# Interface replacements in a nanobody against a periplasmic heavy metal sensor

Target sequence: MKRWAISMLVLGTLGTPGPTSAEKPCDDYPESKRKRCETVWKRINADAASEMAQFGRTQLKRRQEGTISQEQHLRENMAFIKHSAEKRLELLSEQMGKK

Starting nanobody sequence: QVQLVESGGGMVQPGGSLRLSCAASGFTFSLFDMAWVRRAPGKGPEWVSTITYLPGYTYYADSVKGRFTISRDNAKNTLYLQMNSLKPEDTALYYCARGRGTSGGYSTSSYSYWGQGTQVTVSS

Predicted structure:
């Protein structure tokens, strides 16, 4: 992959933390649950980082092969960032509700 | 409460076709990878197919490539499996599954299950 230049737009959008609510969701939990929340949240974010990296590689390959346009590439990356933030919070809420 | 309800199974002769459906509720369907997994008589569970949530890439086990097509309709919260050129070895209980983490994978352990499955029987 040449620099992340195209990917700087993409990786800048993919590598940028999601909306502010995704940064400290464990602050909304009682102190007694906060350590478990942080453990679960760390795992969720690690999974998301791996997914985001793979998504970025796939999208770059499609651009290089000509199977998507630059406009489609940008649109799909923006949707991915929005959906990743929403999914991570949903998974956290779901996993914390199991206990 | 997460629910996955499979339907569309039945008895069909070899070479026939069936379309399975999975109605999802209790979670934001459009945010998750989804899969079909099957359990044949006398065998353990076998991953069949995966569709990612964005942009919707599809993957298939070698045994079903070219015959099965996975699809999803996010507006209807429904996952589908179109099964063509069915063979007796496709006889199994078919389950709909949701990615366990932020993404799924190509194994049965990468998914979570809530449904009872739908029976597909391919016999003369």
């Amino acid at each position: 992959m040449k620099r992340w230049a195209i990917s700087m737009l993409v990786l800048g959008t993919l590598g940028t933390p999601g909306p502010t609510s995704a940064e400290k969701p464990c602050d909304d939990y009682p102190e007694s649950k906060r350590k478990r929340c942080e453990t679960v949240w760390k795992r969720i974010n690690a999974d998301a980082a791996s997914e985001m990296a793979q998504f970025g590689r796939t999208q770059l390959k499609r651009r290089q092969e000509g199977t998507i346009s630059q406009e489609q590439h940008l649109r799909e990356n923006m949707a991915f960032i929005k959906h990743s933030a929403e999914k991570r919070l949903e998974l956290l809420s779901e996993q914390m509700g199991k206990k | 409460q997460v629910q996955l309800v499979e339907s569309g199974g039945g008895m069909v002769q070899p070479g026939g076709s069936l379309r399975l459906s999975c109605a999802a509720s209790g979670f934001t369907f459009s945010l998750f990878d989804m899969a079909w997994v099957r359990r044949a008589p006398g065998k353990g569970p076998e991953w069949v197919s995966t569709i990612t949530y964005l942009p919707g890439y599809t993957y298939y086990a070698d045994s079903v490539k070219g015959r099965f097509t996975i699809s999803r309709d996010n507006a209807k919260n429904t996952l589908y499996l179109q099964m063509n050129s069915l063979k007796p070895e496709d006889t199994a209980l078919y389950y709909c599954a949701r990615g366990r983490g932020t993404s799924g994978g190509y194994s049965t352990s990468s998914y979570s299950y809530w449904g009872q499955g739908t029976q597909v029987t391919v016999s003369s």

The target is a periplasmic heavy metal sensor from unclassified Nitrospirota, or possibly one domain of it. The site is helical, with a hydrophobic patch (target Phe55, Ala79 and Phe80) among many charged residues. The nanobody's CDR1 loop lies along target His83 to Leu91, CDR2 covers the patch and target Arg62, and CDR3 reaches target Asp47, Ala48, Glu51 and Glu94.

All structures and effects on binding are computational predictions, not measurements. Each design modifies the best one so far, called the incumbent. Numbering runs sequentially along each chain and follows no antibody scheme. Residues belong to the nanobody unless marked as the target's.

## The three loops along the helical face

Design 1 combines p.Pro55Leu and p.Thr102Ser. Pro55 only grazes target Phe55, Arg62 and Glu76, while Thr102 rests against target Asp47 and Ala48 and makes hydrogen bonds to target Asp47 and Lys87. Predicted affinity rises, and this design becomes the incumbent. Leu55 settles against target Phe55 and Glu76, whereas Ser102 keeps only its packing against target Asp47. Leucine's longer reach toward the aromatic ring plausibly helps, although the two effects cannot be separated.

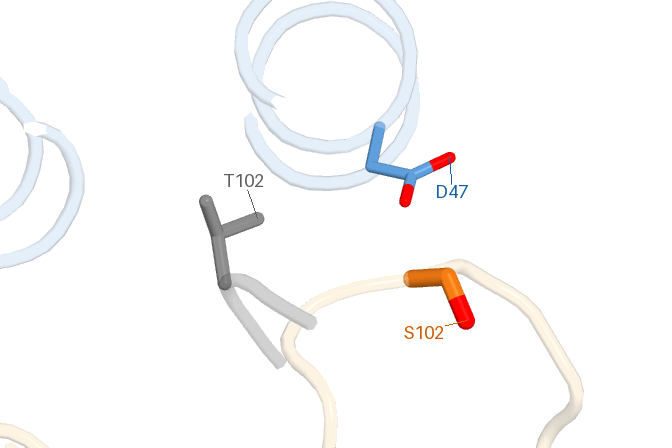
The p.Thr102Ser replacement beside target Asp47, with the old side chain gray, the new one orange and the target blue. Only one of the repeated predictions is pictured each time, with dashes for its possible hydrogen bonds; only those that persist from model to model count as bonds in the text.

Design 2 introduces p.Leu31Glu, p.Ser102Tyr and p.Ser103Leu. Leu31 lies against target His83, Glu86 and Lys87, Ser102 touches target Asp47, and Ser103 contacts target Ser50 and Gln54. The set is predicted to destabilize the complex severely. No reliable binding arrangement emerges, so new contacts cannot be assigned. An acid beside target Glu86 and extra bulk in CDR3 are both possible causes.

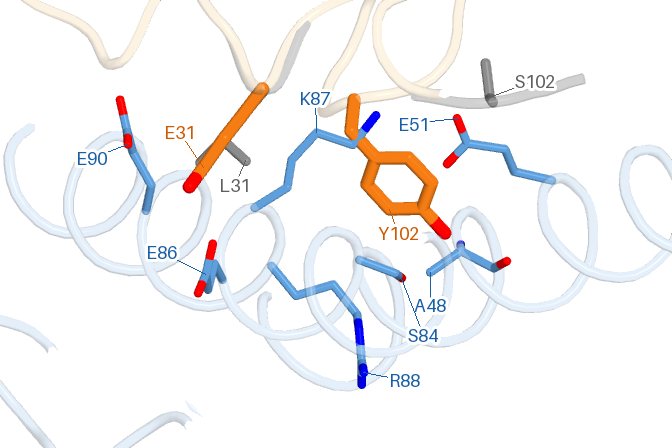
The p.Ser102Tyr and p.Leu31Glu replacements overlaid on the earlier pose, with target Ala48, Glu51, Glu86, Lys87 and Glu90.

Design 3 pairs p.Leu31Tyr with p.Tyr53Asp. Both original residues touch target His83 and Lys87, with Leu31 also meeting target Glu86 and Tyr53 meeting target Phe80. Predicted binding is reduced. Tyr31 preserves the packing and adds hydrogen bonds, while Asp53 forms a salt bridge with target Lys87 but no longer reaches target Phe80. The new polar contacts may not repay the lost aromatic surface.

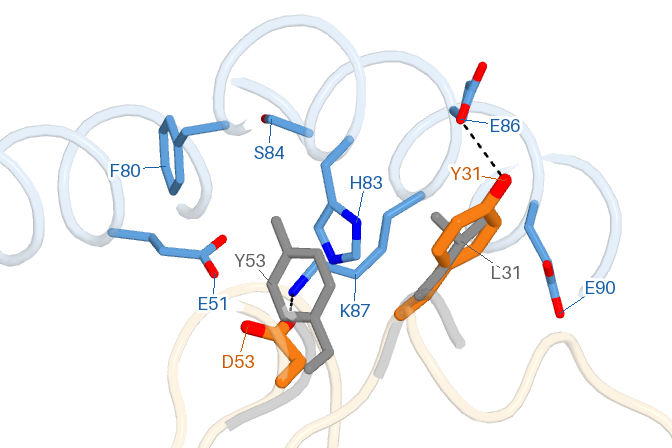
The p.Leu31Tyr and p.Tyr53Asp replacements among target Phe80, His83, Glu86 and Lys87.

## CDR2 and the neighboring CDR3 loop

Design 4 carries p.Leu54Val, p.Tyr57Asp and p.Gly105Leu. Leu54 spans target Phe55, Ala79, Phe80 and His83, Tyr57 leans on and hydrogen-bonds to target Arg62, and Gly105 has no persistent partner. The combination is predicted to stabilize the complex and is carried forward. Val54 covers target Ala79 and Phe80, Asp57 forms a salt bridge with target Arg62, and Leu105 brushes target Gln54. Pairing a carboxylate with the positive arginine is an attractive explanation, though it is not tested alone.

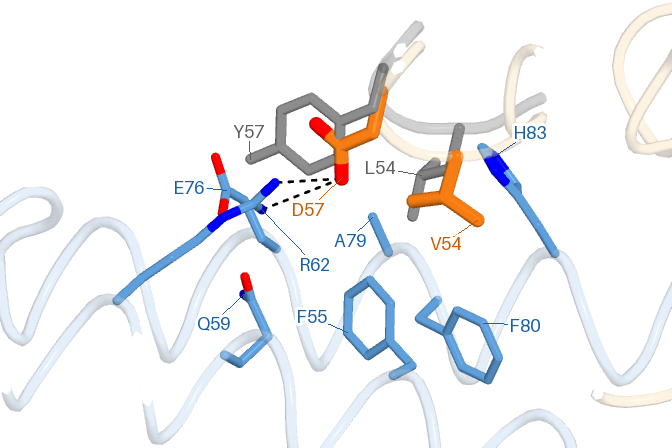
The p.Leu54Val and p.Tyr57Asp replacements with target Phe55, Arg62, Ala79, Phe80 and His83.

In design 5, p.Gly99Ala and p.Tyr106Thr alter CDR3 residues that make no lasting contact with the target. Predicted affinity falls sharply. Neither new residue engages the target, yet Tyr53 loses target Phe80 and Ser103 loses its packing against target Ser50 and Gln54. Direct contacts do not explain this, and a change in loop shape may be responsible.

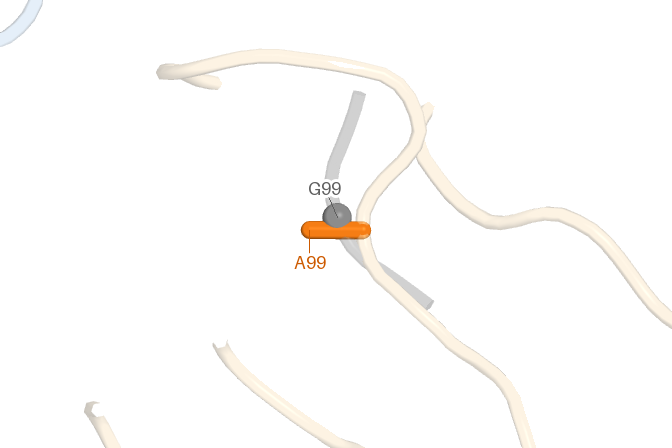
The p.Gly99Ala replacement, with no target residue near enough to be drawn.

Design 6 combines p.Val54Ile with the reversions p.Asp57Tyr and p.Ser102Thr. In the incumbent, Val54 covers target Ala79 and Phe80, Asp57 pairs with target Arg62, and Ser102 touches target Asp47. This design is expected to be a much weaker binder. Ile54 reaches more of the patch, Tyr57 hydrogen-bonds to target Arg62 and Glu76, and Thr102 stays on target Asp47. However, the salt bridge disappears, Tyr53 leaves target Phe80 and Leu55 leaves target Phe55, losses that probably outweigh the gains.

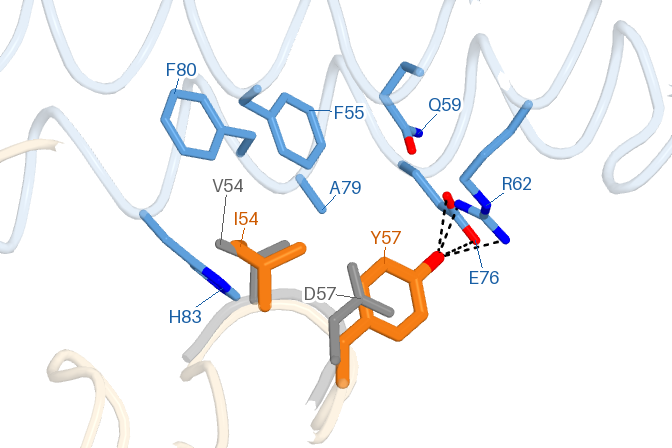
The p.Val54Ile and p.Asp57Tyr replacements with target Phe55, Arg62, Glu76, Ala79 and Phe80.

## Around target Glu51 and Lys87

Design 7 introduces p.Asp33Ser and p.Ser109Gly. Asp33 sits near the similarly charged target Glu51, while Ser109 has no regular target contact. Predicted binding is improved, making this the new incumbent. Neither new residue holds on to the target, but Tyr53 now packs against target Glu51 and hydrogen-bonds to target Glu51 and Lys87. Relief of repulsion between the acids is a likely reason, although Gly109 may also contribute.

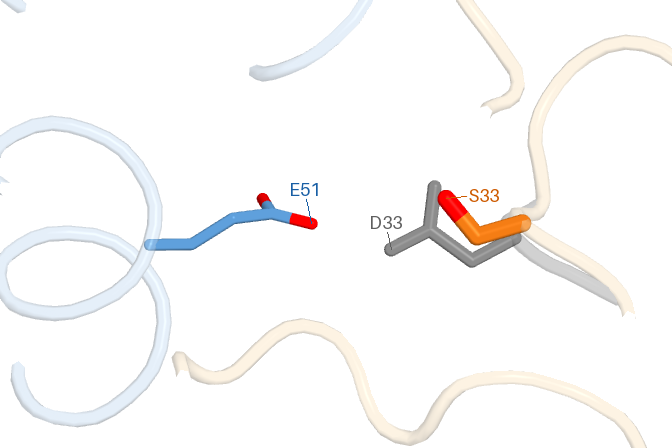
The p.Asp33Ser replacement near target Glu51.

Design 8 restores starting residues through p.Asp57Tyr, p.Ser102Thr and p.Leu105Gly. The outgoing residues respectively pair with target Arg62, touch target Asp47 and skim target Gln54. Together the replacements are predicted to be strongly deleterious. Tyr57 contacts target Thr58, Gln59 and Arg62, and Thr102 still meets target Asp47, but Tyr53 loses its hydrogen bond to target Lys87 and Ser103 leaves target Ser50. As in design 6, the missing salt bridge or threonine's added methyl group could be responsible.

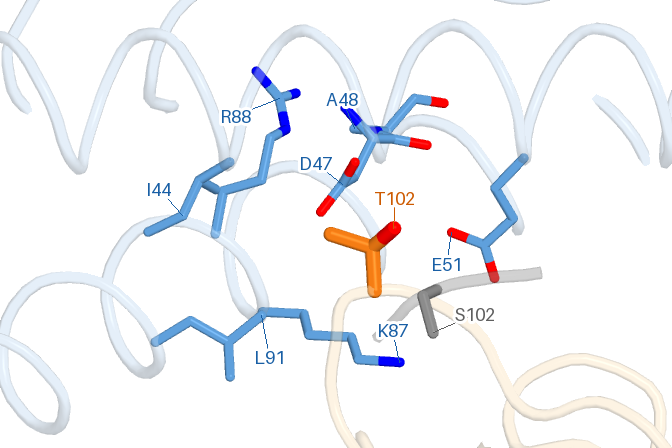
The p.Ser102Thr replacement, with the old binder overlaid on the new pose, near target Asp47, Ala48, Glu51 and Lys87.

## The hydrophobic patch and its polar flanks

Design 9 pairs p.Thr28Tyr with p.Leu55Trp. Thr28 hydrogen-bonds to target Glu90 through both backbone and side chain, and Leu55 lies against target Phe55 and Glu76. Predicted affinity falls steeply. The nanobody cannot be placed with confidence, perhaps because one or both large rings exceed the space available.

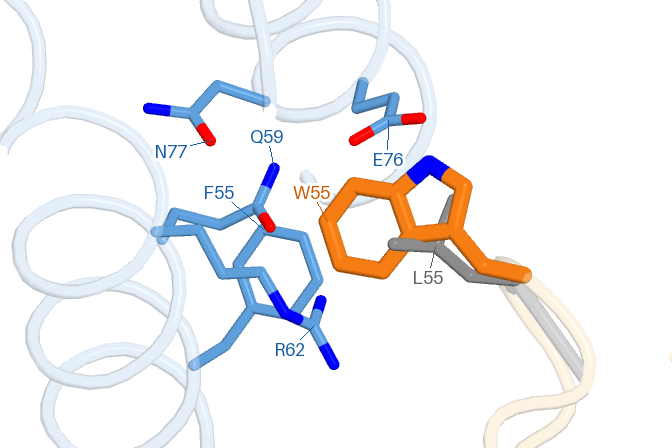
The p.Leu55Trp replacement overlaid on the earlier pose, with target Phe55, Gln59, Arg62 and Glu76.

Design 10 comprises p.Asp57Tyr, p.Ser102Arg and p.Ser103Lys. Asp57 pairs with target Arg62, while the serines fit against target Asp47, Ser50 and Gln54. A far weaker binder is expected, and its position on the target is uncertain. Although target Asp47 and Glu51 offer opposite charges nearby, long basic side chains may not fit this close approach. Removal of the Asp57 salt bridge could also matter.

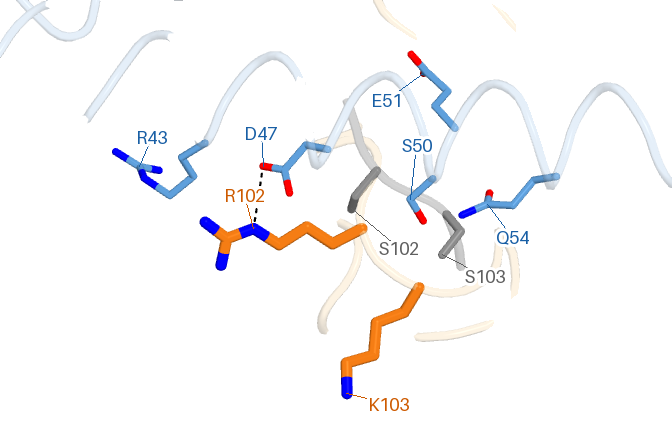
The p.Ser103Lys and p.Ser102Arg replacements with target Arg43, Asp47, Ser50, Glu51 and Gln54.

Design 11 carries p.Leu55Lys, p.Gly101Tyr and p.Ser103Gln. Leu55 contacts target Phe55 and Glu76, Gly101 makes a backbone-to-backbone hydrogen bond with target Ala48, and Ser103 meets target Ser50 and Gln54. Predicted binding is greatly reduced. Lys55 places a positive charge near target Arg62, Tyr101 exchanges the backbone bond for contact with target Asp47, and Gln103 keeps only packing against target Ser50. Tyr53 and Val54 also lose contacts. Charge repulsion and a displaced CDR3 plausibly act together.

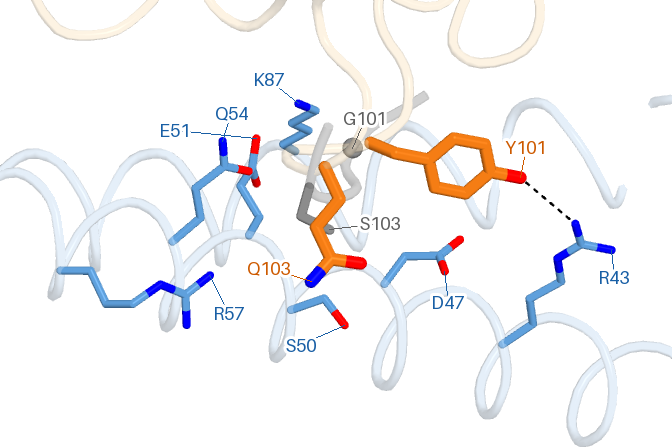
The p.Gly101Tyr and p.Ser103Gln replacements with target Asp47, Ser50, Glu51 and Gln54.

In design 12, p.Val54Leu and p.Asp57Arg change the valine lying on target Ala79, Phe80 and His83 and the acid paired with target Arg62. They are predicted to destabilize the complex markedly. Leu54 adds contact with target Phe55, while Arg57 touches target Thr58 and faces the like charge of target Arg62. Because earlier incumbents accommodate Leu54, the charge reversal is the likelier cause.

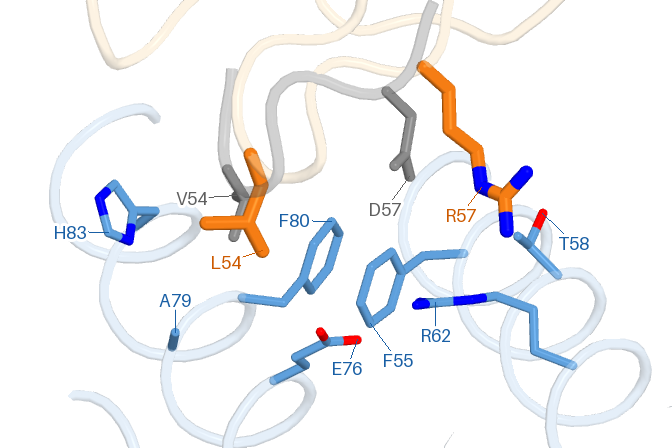
The p.Val54Leu and p.Asp57Arg replacements with target Phe55, Thr58, Arg62, Ala79 and Phe80.

## CDR1 and the target surface from His83 to Glu94

Design 13 combines p.Phe27Arg and p.Ser103Asn. Phe27 makes only glancing contact with target Glu90 and Glu94, whereas Ser103 fits against target Ser50 and Gln54 and bonds to the former through its backbone. Predicted affinity falls by a wide margin. Without a dependable model of the complex, the cause is unclear. Phe27 may support the shape of CDR1, or asparagine may crowd CDR3.

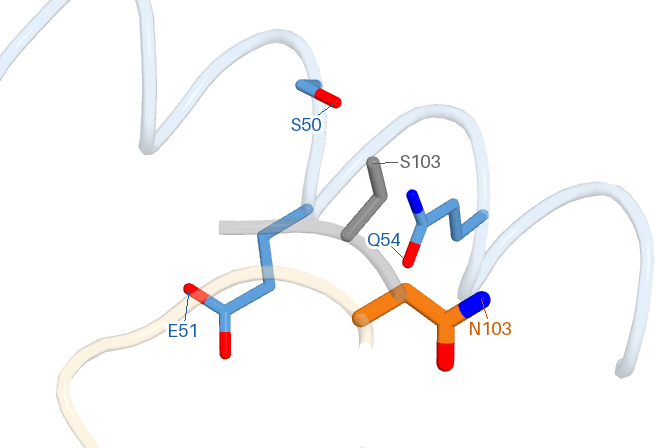
The p.Ser103Asn replacement with target Ser50, Glu51 and Gln54.

Design 14 introduces p.Leu31Tyr and p.Arg98Tyr. Leu31 rests on target His83, Glu86 and Lys87, and Arg98 forms a salt bridge with target Glu94. The pair is predicted to be highly deleterious, leaving no well-defined binding mode. Since Tyr31 fits the interface in design 3, suspicion falls more on losing Arg98, though neither design isolates a replacement.

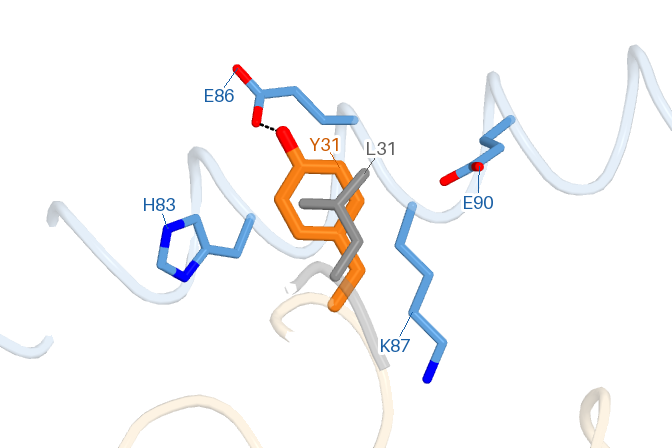
The p.Leu31Tyr replacement with target His83, Glu86, Lys87 and Glu90.

Design 15 contains p.Thr28Lys, p.Tyr53Ser and p.Asp57Ala. Thr28 bonds to target Glu90, Tyr53 nestles among target Glu51, Phe80, His83 and Lys87, and Asp57 pairs with target Arg62. The result is expected to be a much weaker binder. Lys28 keeps the backbone bond to target Glu90 without forming a salt bridge, Ser53 scarcely reaches target His83, and Ala57 has no steady partner. Shortening both CDR2 side chains probably removes too much of the interface.

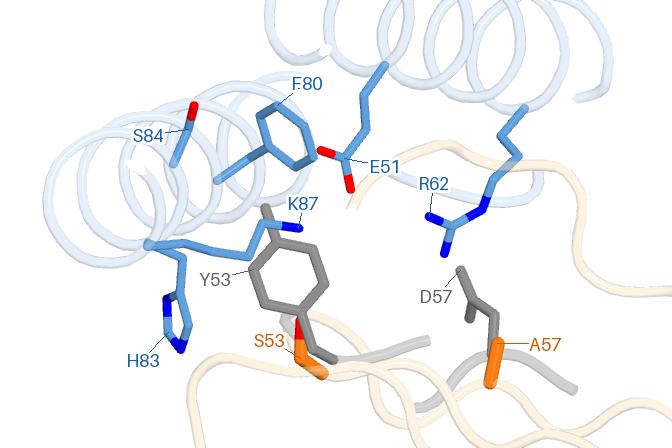
The p.Tyr53Ser and p.Asp57Ala replacements with target Glu51, Arg62, Phe80, His83 and Lys87.

Design 16 brings together p.Phe32Asn, p.Leu55Lys and p.Leu105Tyr. Phe32 lies against target Lys87 and Leu91, Leu55 meets target Phe55 and Glu76, and Leu105 grazes target Gln54. Predicted binding is severely reduced, and no trustworthy placement is found. Putting polar side chains at two hydrophobic contacts is a plausible cause, while the role of Tyr105 is unknown.

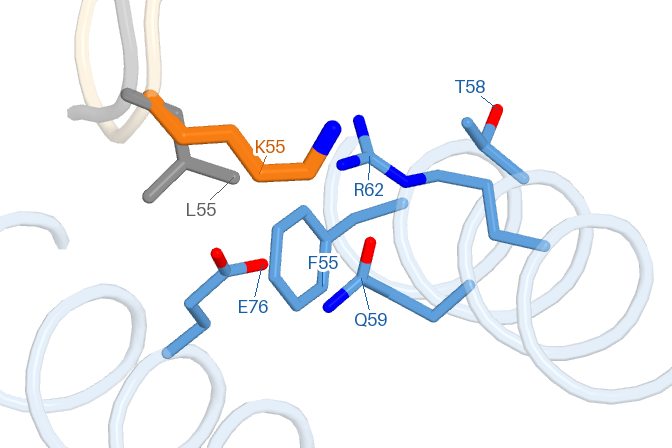
The p.Leu55Lys replacement with target Phe55, Thr58, Gln59, Arg62 and Glu76.

## The CDR3 glycines and the aliphatic contacts

Design 17 pairs p.Gly101Ser with p.Leu105Gly. The backbone of Gly101 bonds to that of target Ala48, and Leu105 lightly touches target Gln54. The pair is predicted to destabilize the complex strongly. Ser101 lacks the backbone bond and merely brushes target Glu51 and Lys87, Gly105 has no consistent contact, and Tyr53 leaves target Phe80. Glycine permits backbone angles that other residues disfavor, so moving it within CDR3 may reshape the loop.

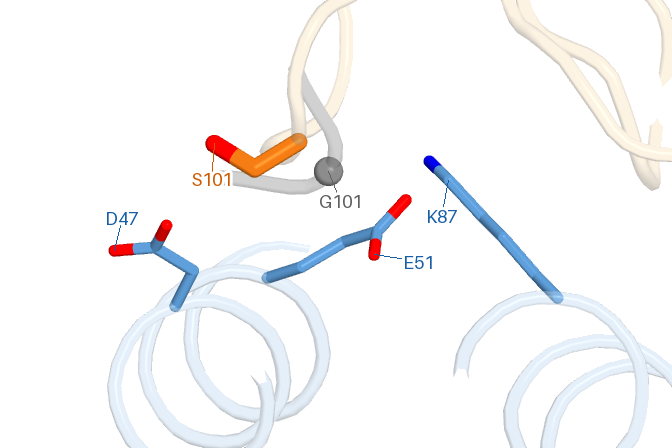
The p.Gly101Ser replacement with target Asp47, Glu51 and Lys87.

Design 18 carries p.Val54Ile, p.Ser102Thr and p.Gly104Asn. Val54 covers target Ala79, Phe80 and His83, Ser102 touches target Asp47, and the Gly104 backbone bonds to target Gln54. Predicted affinity falls substantially. Thr102 retains its contact, but Ile54 loses target Ala79 and Asn104 loses target Gln54. Tyr53 gives up its hydrogen bonds and its contact with target Phe80. New contacts elsewhere, including Tyr113 with target Lys98, apparently cannot offset this disturbance.

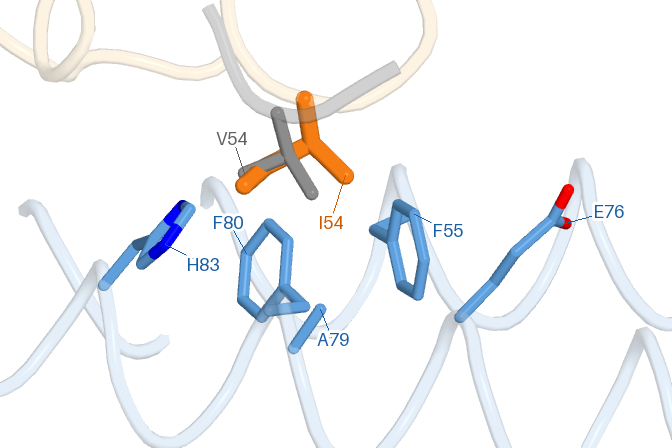
The p.Val54Ile replacement with target Phe55, Glu76, Ala79, Phe80 and His83.

Design 19 combines p.Leu31Val, p.Leu55Phe and p.Asp57Gln. Leu31 contacts target His83, Glu86 and Lys87, Leu55 contacts target Phe55 and Glu76, and Asp57 pairs with target Arg62. The set is predicted to be severely deleterious, and the bound geometry remains unresolved. Both leucine positions stay hydrophobic, so altered shape there or the lost charge at position 57 may be responsible.

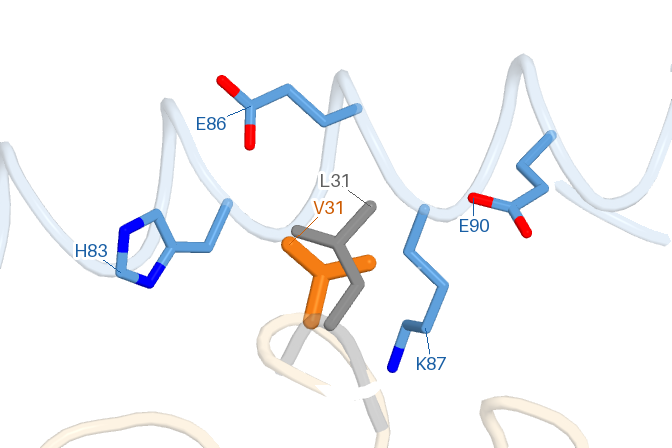
The p.Leu31Val replacement with target His83, Glu86, Lys87 and Glu90.

## The interface as a whole

Design 7 is the best overall, with a confidently modelled interface and predicted binding far better than that of the starting nanobody. It carries p.Asp33Ser, p.Leu54Val, p.Pro55Leu, p.Tyr57Asp, p.Thr102Ser, p.Gly105Leu and p.Ser109Gly.

Final nanobody sequence: QVQLVESGGGMVQPGGSLRLSCAASGFTFSLFSMAWVRRAPGKGPEWVSTITYVLGDTYYADSVKGRFTISRDNAKNTLYLQMNSLKPEDTALYYCARGRGSSGLYSTGSYSYWGQGTQVTVSS

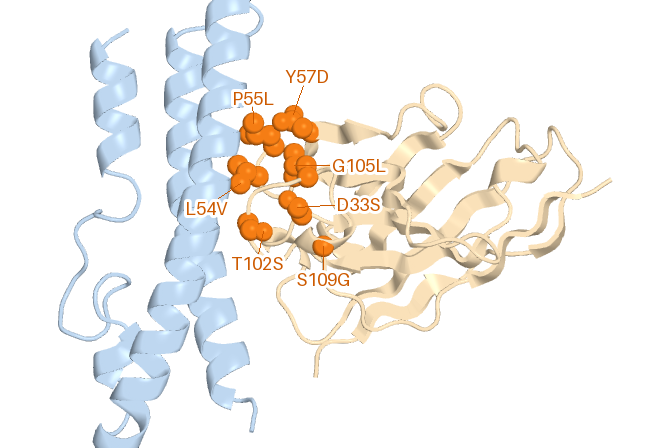
The whole final complex, with the target pale blue, the nanobody pale orange and side chains that differ from the start as orange spheres.

Because every design changes several residues, preferences at single positions remain inferences. In CDR2, the predictions favor Tyr53, which combines aromatic packing against target Phe80 and His83 with hydrogen bonds to target Glu51 and Lys87. Beside it they favor moderately sized aliphatic residues, Val54 and Leu55, on the hydrophobic patch, and an acid at position 57 opposite target Arg62.

In CDR1, the favored pattern is Thr28 bonded to target Glu90, hydrophobic Leu31 and Phe32 around target Lys87, and a small neutral residue at position 33 near target Glu51. In CDR3, it is Arg98 paired with target Glu94, followed by a compact Gly101, Ser102, Ser103 and Gly104 segment whose backbone bonds to target Ala48, Ser50 and Gln54.

The predictions disfavor like charges near target Glu51 or Arg62, aromatic or basic residues at position 55, a shortened side chain at position 53, and added bulk at positions 101 to 104. They also counsel caution with loop residues that appear not to touch the target, and with contacts gained at the expense of Tyr53 packing or the Asp57 salt bridge.